Designing a nanobody against a TusA family sulfurtransferase

The target is a sulfurtransferase TusA family protein from Bacillota, possibly a single domain of it. Its site combines strands and a loop, where glutamates lie among hydrophobic side chains, with a helical patch of positive charge.

Target sequence: MEHFIEVLGEMCPIPIIRAERALKKLKVGEKLILETDHSCSIQSVTGHFINKYGYPCKVVEVEEGIWQIEILKKK

Starting nanobody sequence: EVQLVESGGGLVQPGGSLRLSCAASGFDFDDYRMSWVRQAPGKGLEWVADINANGGRTYYVDSVKGRFTISRDNAKKSLYLQMNSLRAEDTAVYYCARLRRYGRGTLQIDHRGQGTLVTVSS

Predicted structure:
């Protein structure tokens, strides 16, 4: 099961805050797809969830200047 | 369950105005780009307008630009379309649609409502 959030036009810390709230509602093994147009959010979001929670992250540029960050809830 | 319920359609004379509303439930409304799409009799779906999740960016098909305004109220979980200077060619069923991308590609409709009929006729 996957959950989706569009955060186009949002800057730090808003994407992290919204992703954390969404991930609290998910079960282990579920994933969150976060869509952003701020490339700096890629490093801040992935770094946050990898370092704080150990959640694997995967990034895909889905359109020029738009990225999806996939965050897998491991625990 | 995701629900999108459109309202505000009706019969109006050319040059008139209508305001469409869409009530959203069963999902976090402020997580999604939303759109109005329409289907005229005997035609396919036409993308009319869309608005990003926080409401800061709007887009319109050229035929409605300057006449229609899309807006949203995330606190009320509602999407709106203000339609002014209506023309006979605006006659269609109007649908509220939730959008997202699946991998590389264009935005896709992942849910839509049952629609509200707008008829523009003398």
């Amino acid at each position: 099961m996957e959950h989706f959030i569009e955060v186009l036009g949002e800057m730090c810390p808003i994407p992290i805050i919204r992703a954390e709230r969404a991930l609290k509602k998910l079960k282990v093994g579920e994933k969150l797809i976060l869509e952003t147009d701020h490339s700096c959010s890629i490093q801040s979001v992935t770094g946050h969830f990898i370092n704080k929670y150990g959640y694997p992250c995967k990034v895909v540029e889905v359109e020029e200047g738009i990225w999806q960050i996939e965050i897998l809830k491991k625990k | 369950e995701v629900q999108l319920v459109e309202s505000g359609g009706g019969l109006v004379q050319p040059g008139g105005s209508l305001r469409l509303s869409c009530a959203a439930s069963g999902f976090d409304f402020d997580d999604y780009r939303m759109s109005w799409v329409r289907q005229a009799p005997g035609k396919g779906l036409e993308w009319v307008a869309d608005i990003n999740a926080n409401g800061g960016r709007t887009y319109y098909v050229d035929s409605v630009k300057g006449r229609f305004t899309i807006s949203r109220d995330n606190a009320k979980k509602s999407l709106y379309l203000q339609m002014n200077s209506l023309r006979a060619e605006d006659t269609a069923v109007y649908y509220c649609a939730r959008l997202r991308r699946y991998g590389r590609g264009t935005l896709q409709i992942d849910h839509r409502g049952q629609g509200t009929l707008v008829t523009v006729s003398s």

Nothing here is measured: all structures and binding effects are computational predictions. Numbering runs sequentially along each chain and follows no antibody scheme. Each trial makes one or more swaps in the incumbent, the best design so far.

The first trial is Arg100→Lys in the binder's CDR3 loop, and the binder is predicted to be far looser than the incumbent. Arg100 forms a salt bridge with target Glu2 and rests against Phe4, whereas the lysine variant has no reliable bound arrangement. Since lysine keeps the charge, arginine's reach or its flat guanidinium group probably matters. Arg100 stays.

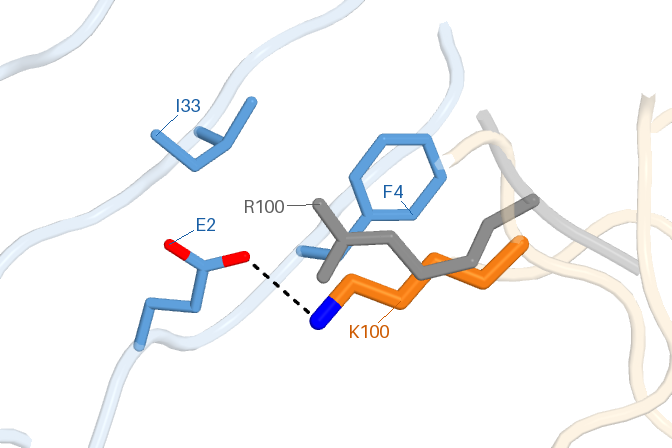
Arg100→Lys, with the old side chain in gray, the new one in orange, and target Glu2, Phe4 and Ile33 in blue. The close-ups each come from a single predicted structure, whose polar contacts are dashed; only those that persist from model to model count as bonds in the text.

Pairing Asp31→Glu in CDR1 with Asn54→Arg in CDR2 is computed to be unfavorable for binding. Asp31 lies against target Ile5, makes a backbone-to-backbone hydrogen bond with Glu6 and forms a salt bridge with Arg18. Binder Asn54 hydrogen-bonds to target Glu10. Both replacements are longer and may fit poorly, but the variant cannot be placed with confidence, so neither can be singled out.

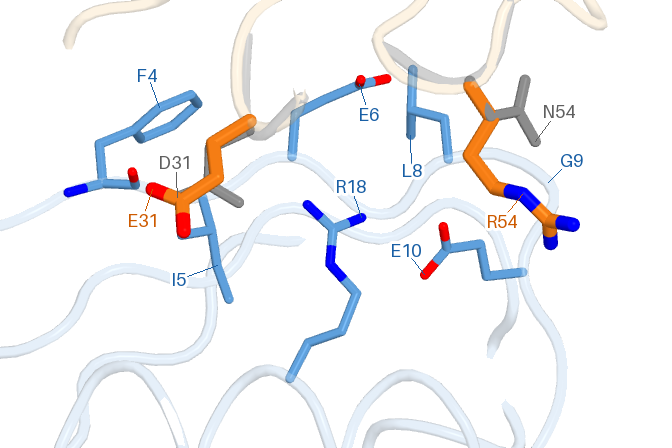
Asp31→Glu and Asn54→Arg near target Ile5, Glu6, Glu10 and Arg18.

Given Arg57→Leu in CDR2 and Arg101→Leu in CDR3, the variant is expected to fall far short of the incumbent in binding the target. Arg57 pairs with target Asp37. Arg101 bridges target Glu35 and Glu63, leans on Val62 and hydrogen-bonds through its backbone to Gln68. No convincing complex emerges with the leucines, plausibly because they leave those acidic residues without positive partners.

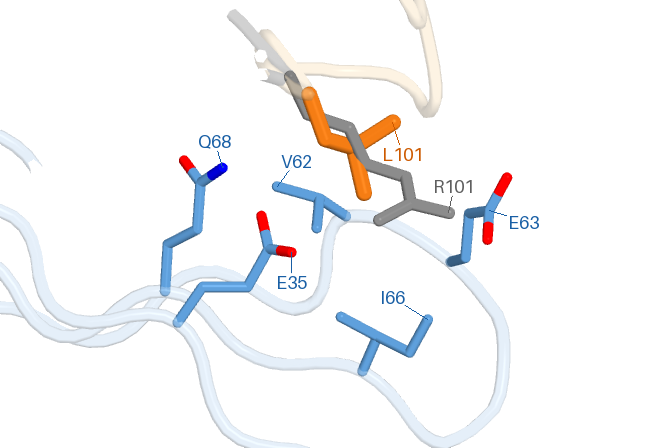
Arg101→Leu among target Glu35, Val62, Glu63 and Gln68.

For the Arg104→His variant, in CDR3, the predicted strength of binding stays about the same. Arginine only grazes target Glu61 and Val62. Histidine gains a hydrogen bond to the Glu61 backbone, while binder Arg101 loses its packing against Val62. The gain and loss may cancel, and the starting design remains the incumbent.

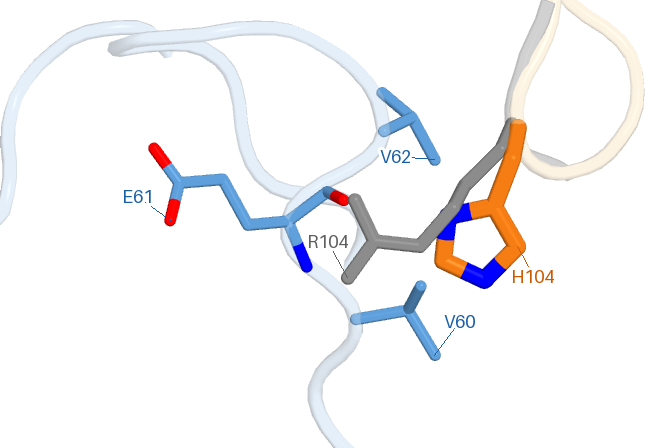
Arg104→His beside target Val60, Glu61 and Val62.

If the binder undergoes Asp31→Met, its complex with the target is predicted to form less readily. Methionine could in principle keep the backbone bond to target Glu6, but it has no charge to offer Arg18. That is a likely cost, although the modelled complex is too uncertain to show the new contacts.

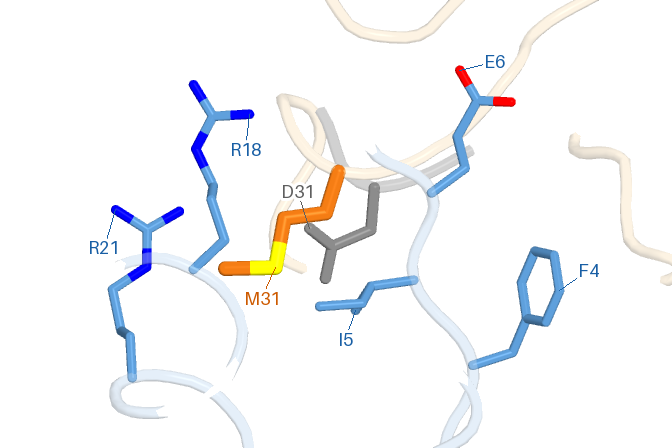
Asp31→Met near target Ile5, Glu6, Arg18 and Arg21.

With Arg100→Val and Arg101→Trp, the modelled binder is much looser than the incumbent. These neighboring arginines supply the salt bridges to target Glu2, Glu35 and Glu63, and the variant finds no dependable position on the target. Hydrophobic side chains might seem suited to target Phe4 and Val62, but arginine can both pack and pair with a charge, which this mixed surface appears to reward.

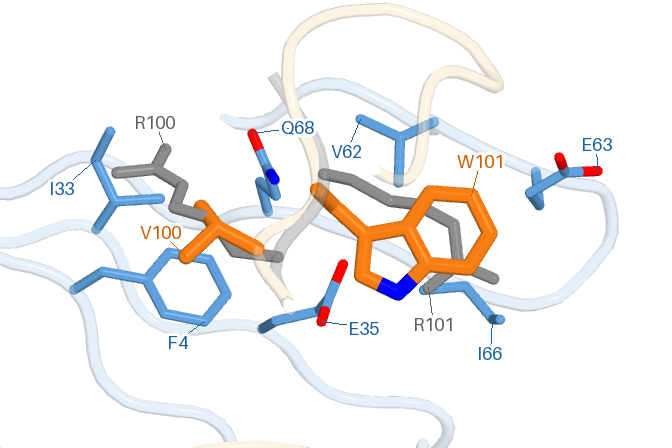
Arg100→Val and Arg101→Trp with target Phe4, Glu35, Val62 and Glu63.

The combination of Arg57→Lys and Gly103→Leu is predicted to be unfavorable for binding. Lysine retains the charge that pairs with target Asp37 but shortens its reach. Gly103, in CDR3, only brushes target Val62 and Gln68, and leucine might crowd them or restrict the loop's backbone. The bound geometry is unresolved, and either swap could be responsible.

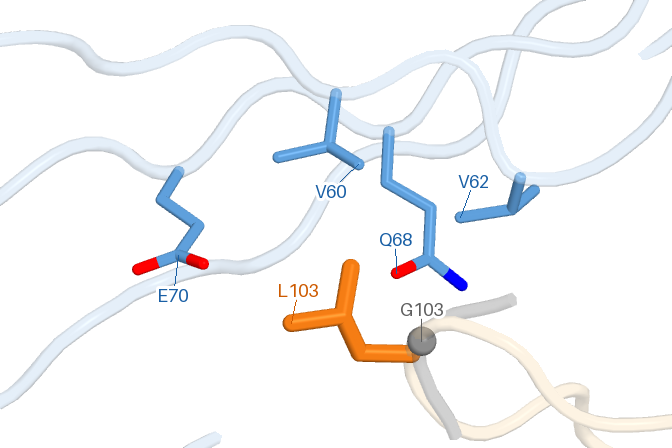
Gly103→Leu near target Val60, Val62, Gln68 and Glu70.

Given Arg101→Lys and Gly103→Ala, the variant is expected to bind less well than the incumbent. Even these conservative swaps leave the binder's placement in doubt. Lysine may not span target Glu35 and Glu63 as arginine does, or position 103 may need glycine's small size and flexibility. The trial does not separate these explanations.

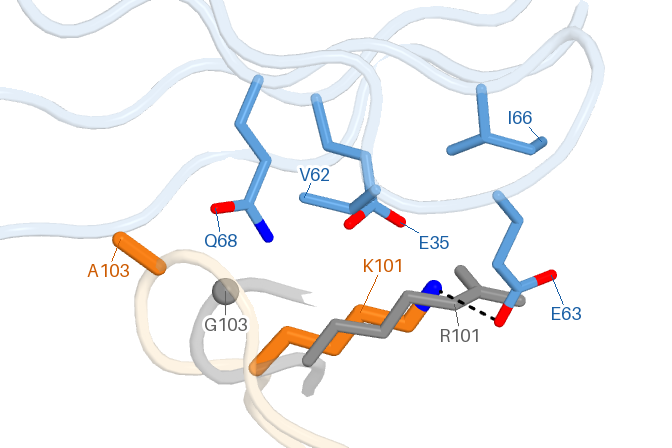
Arg101→Lys and Gly103→Ala with target Glu35, Val62, Glu63 and Gln68.

For the Tyr32→His variant, in CDR1, the computed strength of binding grows greatly. Tyrosine packs against target Phe4, while histidine only skims Phe4, Ile5 and Glu6. The gains appear elsewhere in the loop: binder Asp28 and Asp30 form salt bridges with target Arg21, and Asp28 also packs against it. Perhaps the smaller ring lets CDR1 settle closer to the helix, so that a swap pays off through its neighbors. The His32 design becomes the incumbent.

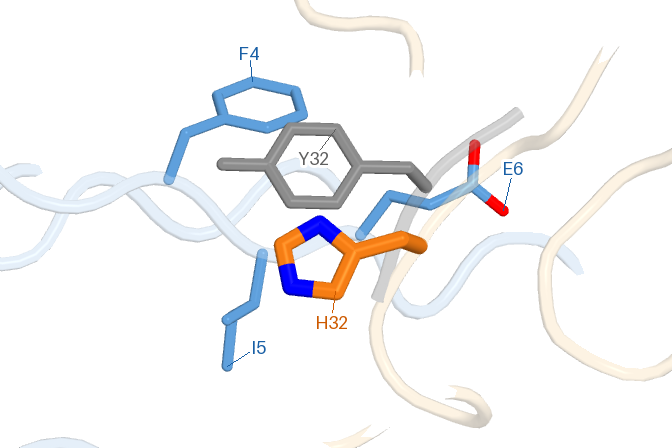
Tyr32→His beside target Phe4, Ile5 and Glu6.

If this binder undergoes Arg101→Phe, its complex is expected to form far less readily. In the new incumbent, Arg101 lies against target Phe4, Glu35 and Val62, keeps its backbone bond to Gln68 and still bridges Glu35 and Glu63. Phenylalanine yields no trustworthy complex. Here position 101 changes alone, and the result suggests that hydrophobic bulk cannot replace its salt bridges.

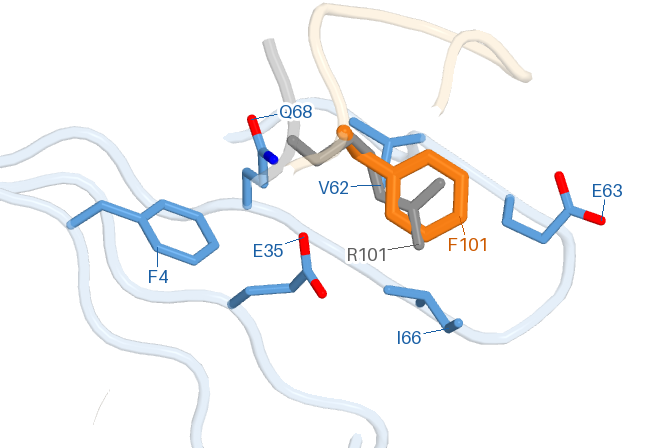
Arg101→Phe among target Phe4, Glu35, Val62 and Glu63.

With Asp31→Glu alone, the binder is predicted to hold far more loosely than the incumbent. Asp31 now pairs with both Arg18 and Arg21 of the target. Glutamate preserves the Ile5 packing, the Glu6 backbone bond and the Arg21 salt bridge, but merely rests against Arg18. The extra methylene seems to push the carboxylate out of the spot where it serves both arginines.

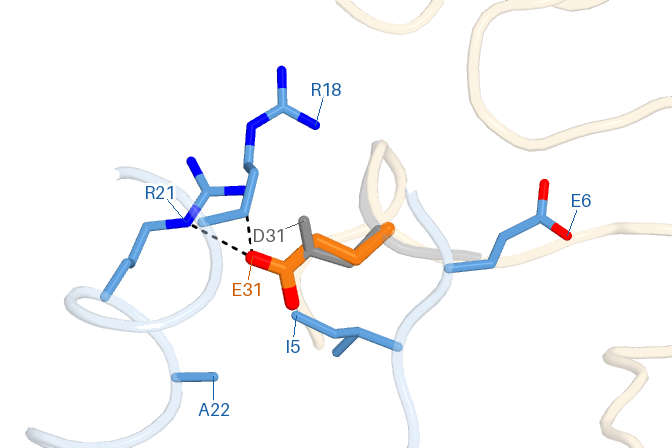
Asp31→Glu with target Ile5, Glu6, Arg18 and Arg21.

Making Ala53→His in CDR2 together with Arg104→Trp is computed to be strongly unfavorable for binding. Ala53 sits against target Glu6 and hydrogen-bonds to it through the backbone, while Arg104 now rests on target Val62. The variant has no well-defined binding mode. Crowding at position 53 is a reasonable guess, but the bulky tryptophan could also contribute.

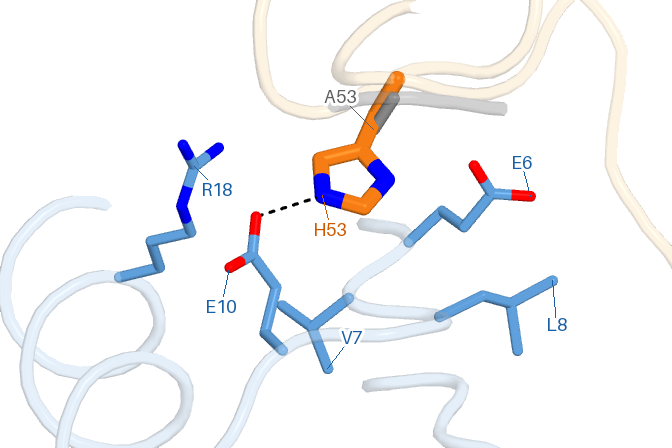
Ala53→His near target Glu6, Val7, Leu8 and Glu10.

Given Asn54→Tyr, the variant is expected to fall short of the incumbent in binding. Asparagine touches target Glu10 and hydrogen-bonds to it. Tyrosine spreads over the target loop at Leu8, Gly9 and Glu10, and binder Asp30 gains packing against target Arg18, but the hydrogen bond disappears. Broader contact apparently does not repay the loss of a well-placed polar bond.

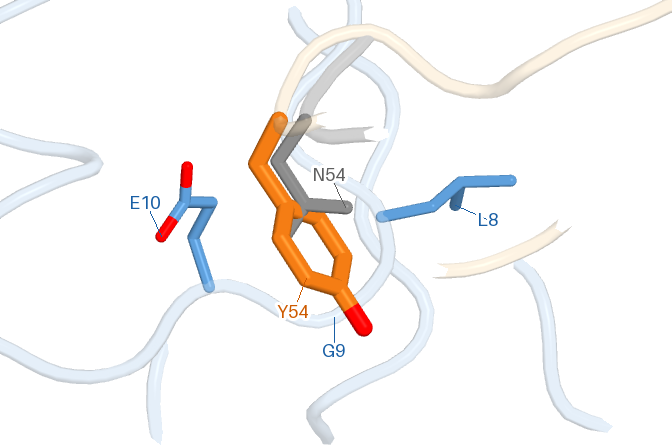
Asn54→Tyr beside target Leu8, Gly9 and Glu10.

For the Asp30→Trp variant, in CDR1, the predicted strength of binding shrinks. Tryptophan keeps the backbone hydrogen bond to target Arg18 and lies against that residue, but gives up aspartate's salt bridges with Arg18 and Arg21. Binder Asp28 also stops packing against Arg21. This basic patch seems better served by a negative charge than by a large ring.

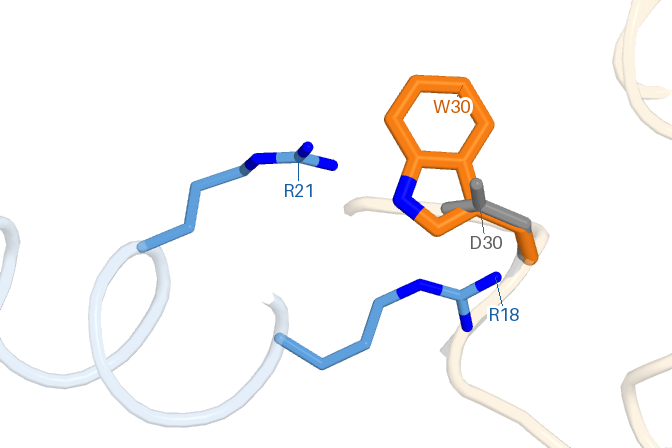
Asp30→Trp with target Arg18 and Arg21.

If the binder undergoes Asn54→Asp, the modelled complex forms far less readily. The shape hardly changes, but an amide that can donate a hydrogen bond to target Glu10 becomes a negative charge close beside it. Repulsion on top of the lost bond would explain why aspartate fares worse here than tyrosine. Asn54 stays.

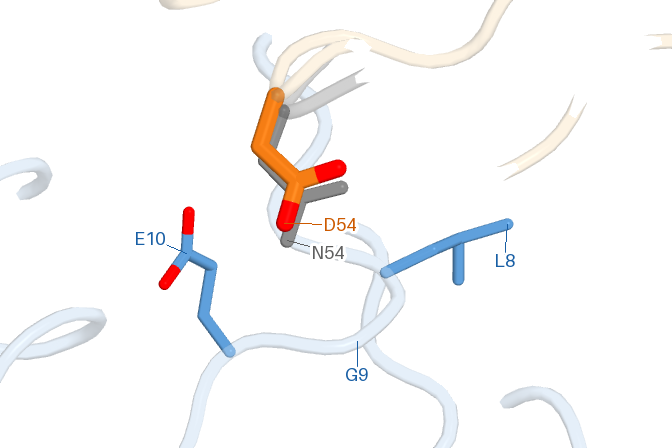
Asn54→Asp beside target Leu8, Gly9 and Glu10.

With Asp110→Glu in CDR3, the binder is predicted to be tighter than the incumbent. Neither side chain makes a lasting contact with the target, so the contacts do not explain the gain. Glu110 is carried forward alongside His32.

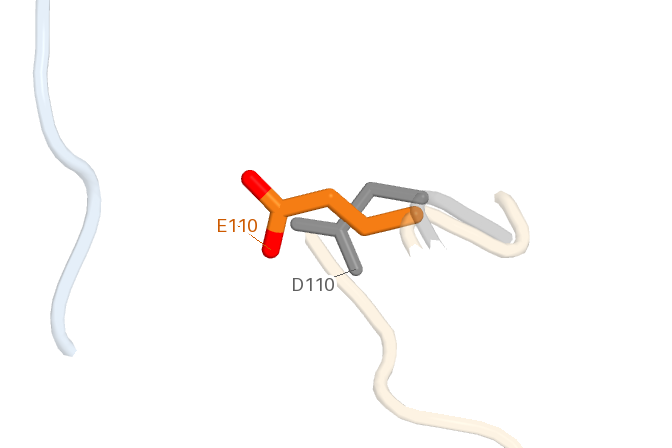
Asp110→Glu, with no target residue close enough to be drawn.

Combining Arg33→Tyr in CDR1 with Asn52→His in CDR2 is computed to be favorable for binding. Arg33 packs against target Glu6 and forms a salt bridge with it, whereas tyrosine lies across Phe4, Glu6, Leu8 and Glu35 and hydrogen-bonds to Glu35. At position 52, a hydrogen bond to the backbone of target Leu8 gives way to packing against that residue. Elsewhere, binder Asn54 loses its packing against target Glu10, and binder Arg57 its salt bridge with target Asp37. Covering hydrophobic surface while satisfying a glutamate may outweigh these losses, though the credit belongs to the pair. Both swaps are kept.

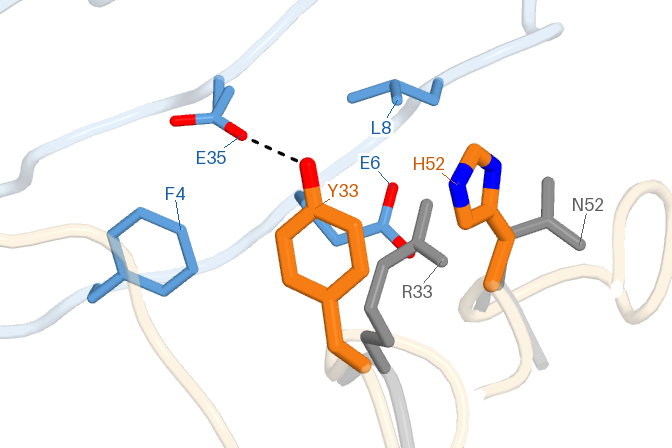
Arg33→Tyr and Asn52→His with target Phe4, Glu6, Leu8 and Glu35.

The best design overall carries Tyr32→His, Arg33→Tyr, Asn52→His and Asp110→Glu. It is predicted to bind far better than the starting nanobody, and its interface is modelled with confidence.

Final sequence: EVQLVESGGGLVQPGGSLRLSCAASGFDFDDHYMSWVRQAPGKGLEWVADIHANGGRTYYVDSVKGRFTISRDNAKKSLYLQMNSLRAEDTAVYYCARLRRYGRGTLQIEHRGQGTLVTVSS

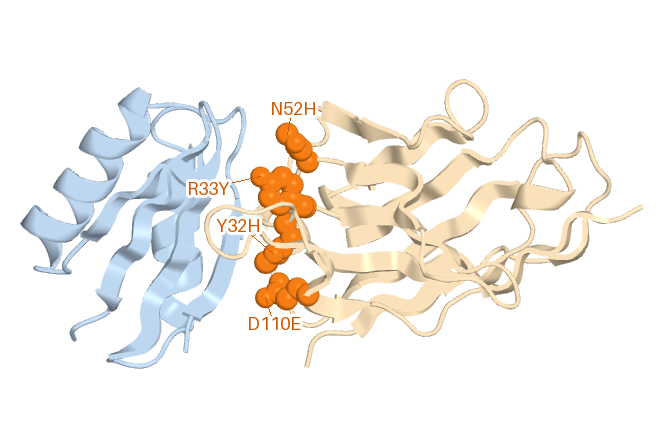
The whole final complex, with the target in pale blue, the binder in pale orange and the side chains that differ from the start as orange spheres.

The predictions favor a binder that matches each part of this site. Facing the target's helix, they favor an acidic CDR1: Asp28 pairs with target Arg21 and Lys25, and Asp30 and Asp31 with Arg18 and Arg21. Facing the acidic strands, they favor arginines in CDR3, with Arg100 at target Glu2 and Phe4, and Arg101 at Glu35, Val62 and Glu63.

Between these charged anchors, they favor histidine at binder position 32, which in the final design hydrogen-bonds to the backbone of target Phe4, and the rings of Tyr33 and His52 together around target Leu8. Binder Ala53 fits closely against target Glu6, and Asn54 offers a neutral hydrogen-bond donor to target Glu10. Glutamate is preferred at binder position 110 for reasons the contacts leave open.

The predictions argue against trading the charged anchors for hydrophobic bulk, putting an acid at position 54, or assuming that equal charge is enough, as in Arg100→Lys and Asp31→Glu. Larger side chains at binder positions 53 and 103 also look unpromising, though that evidence comes only from paired swaps.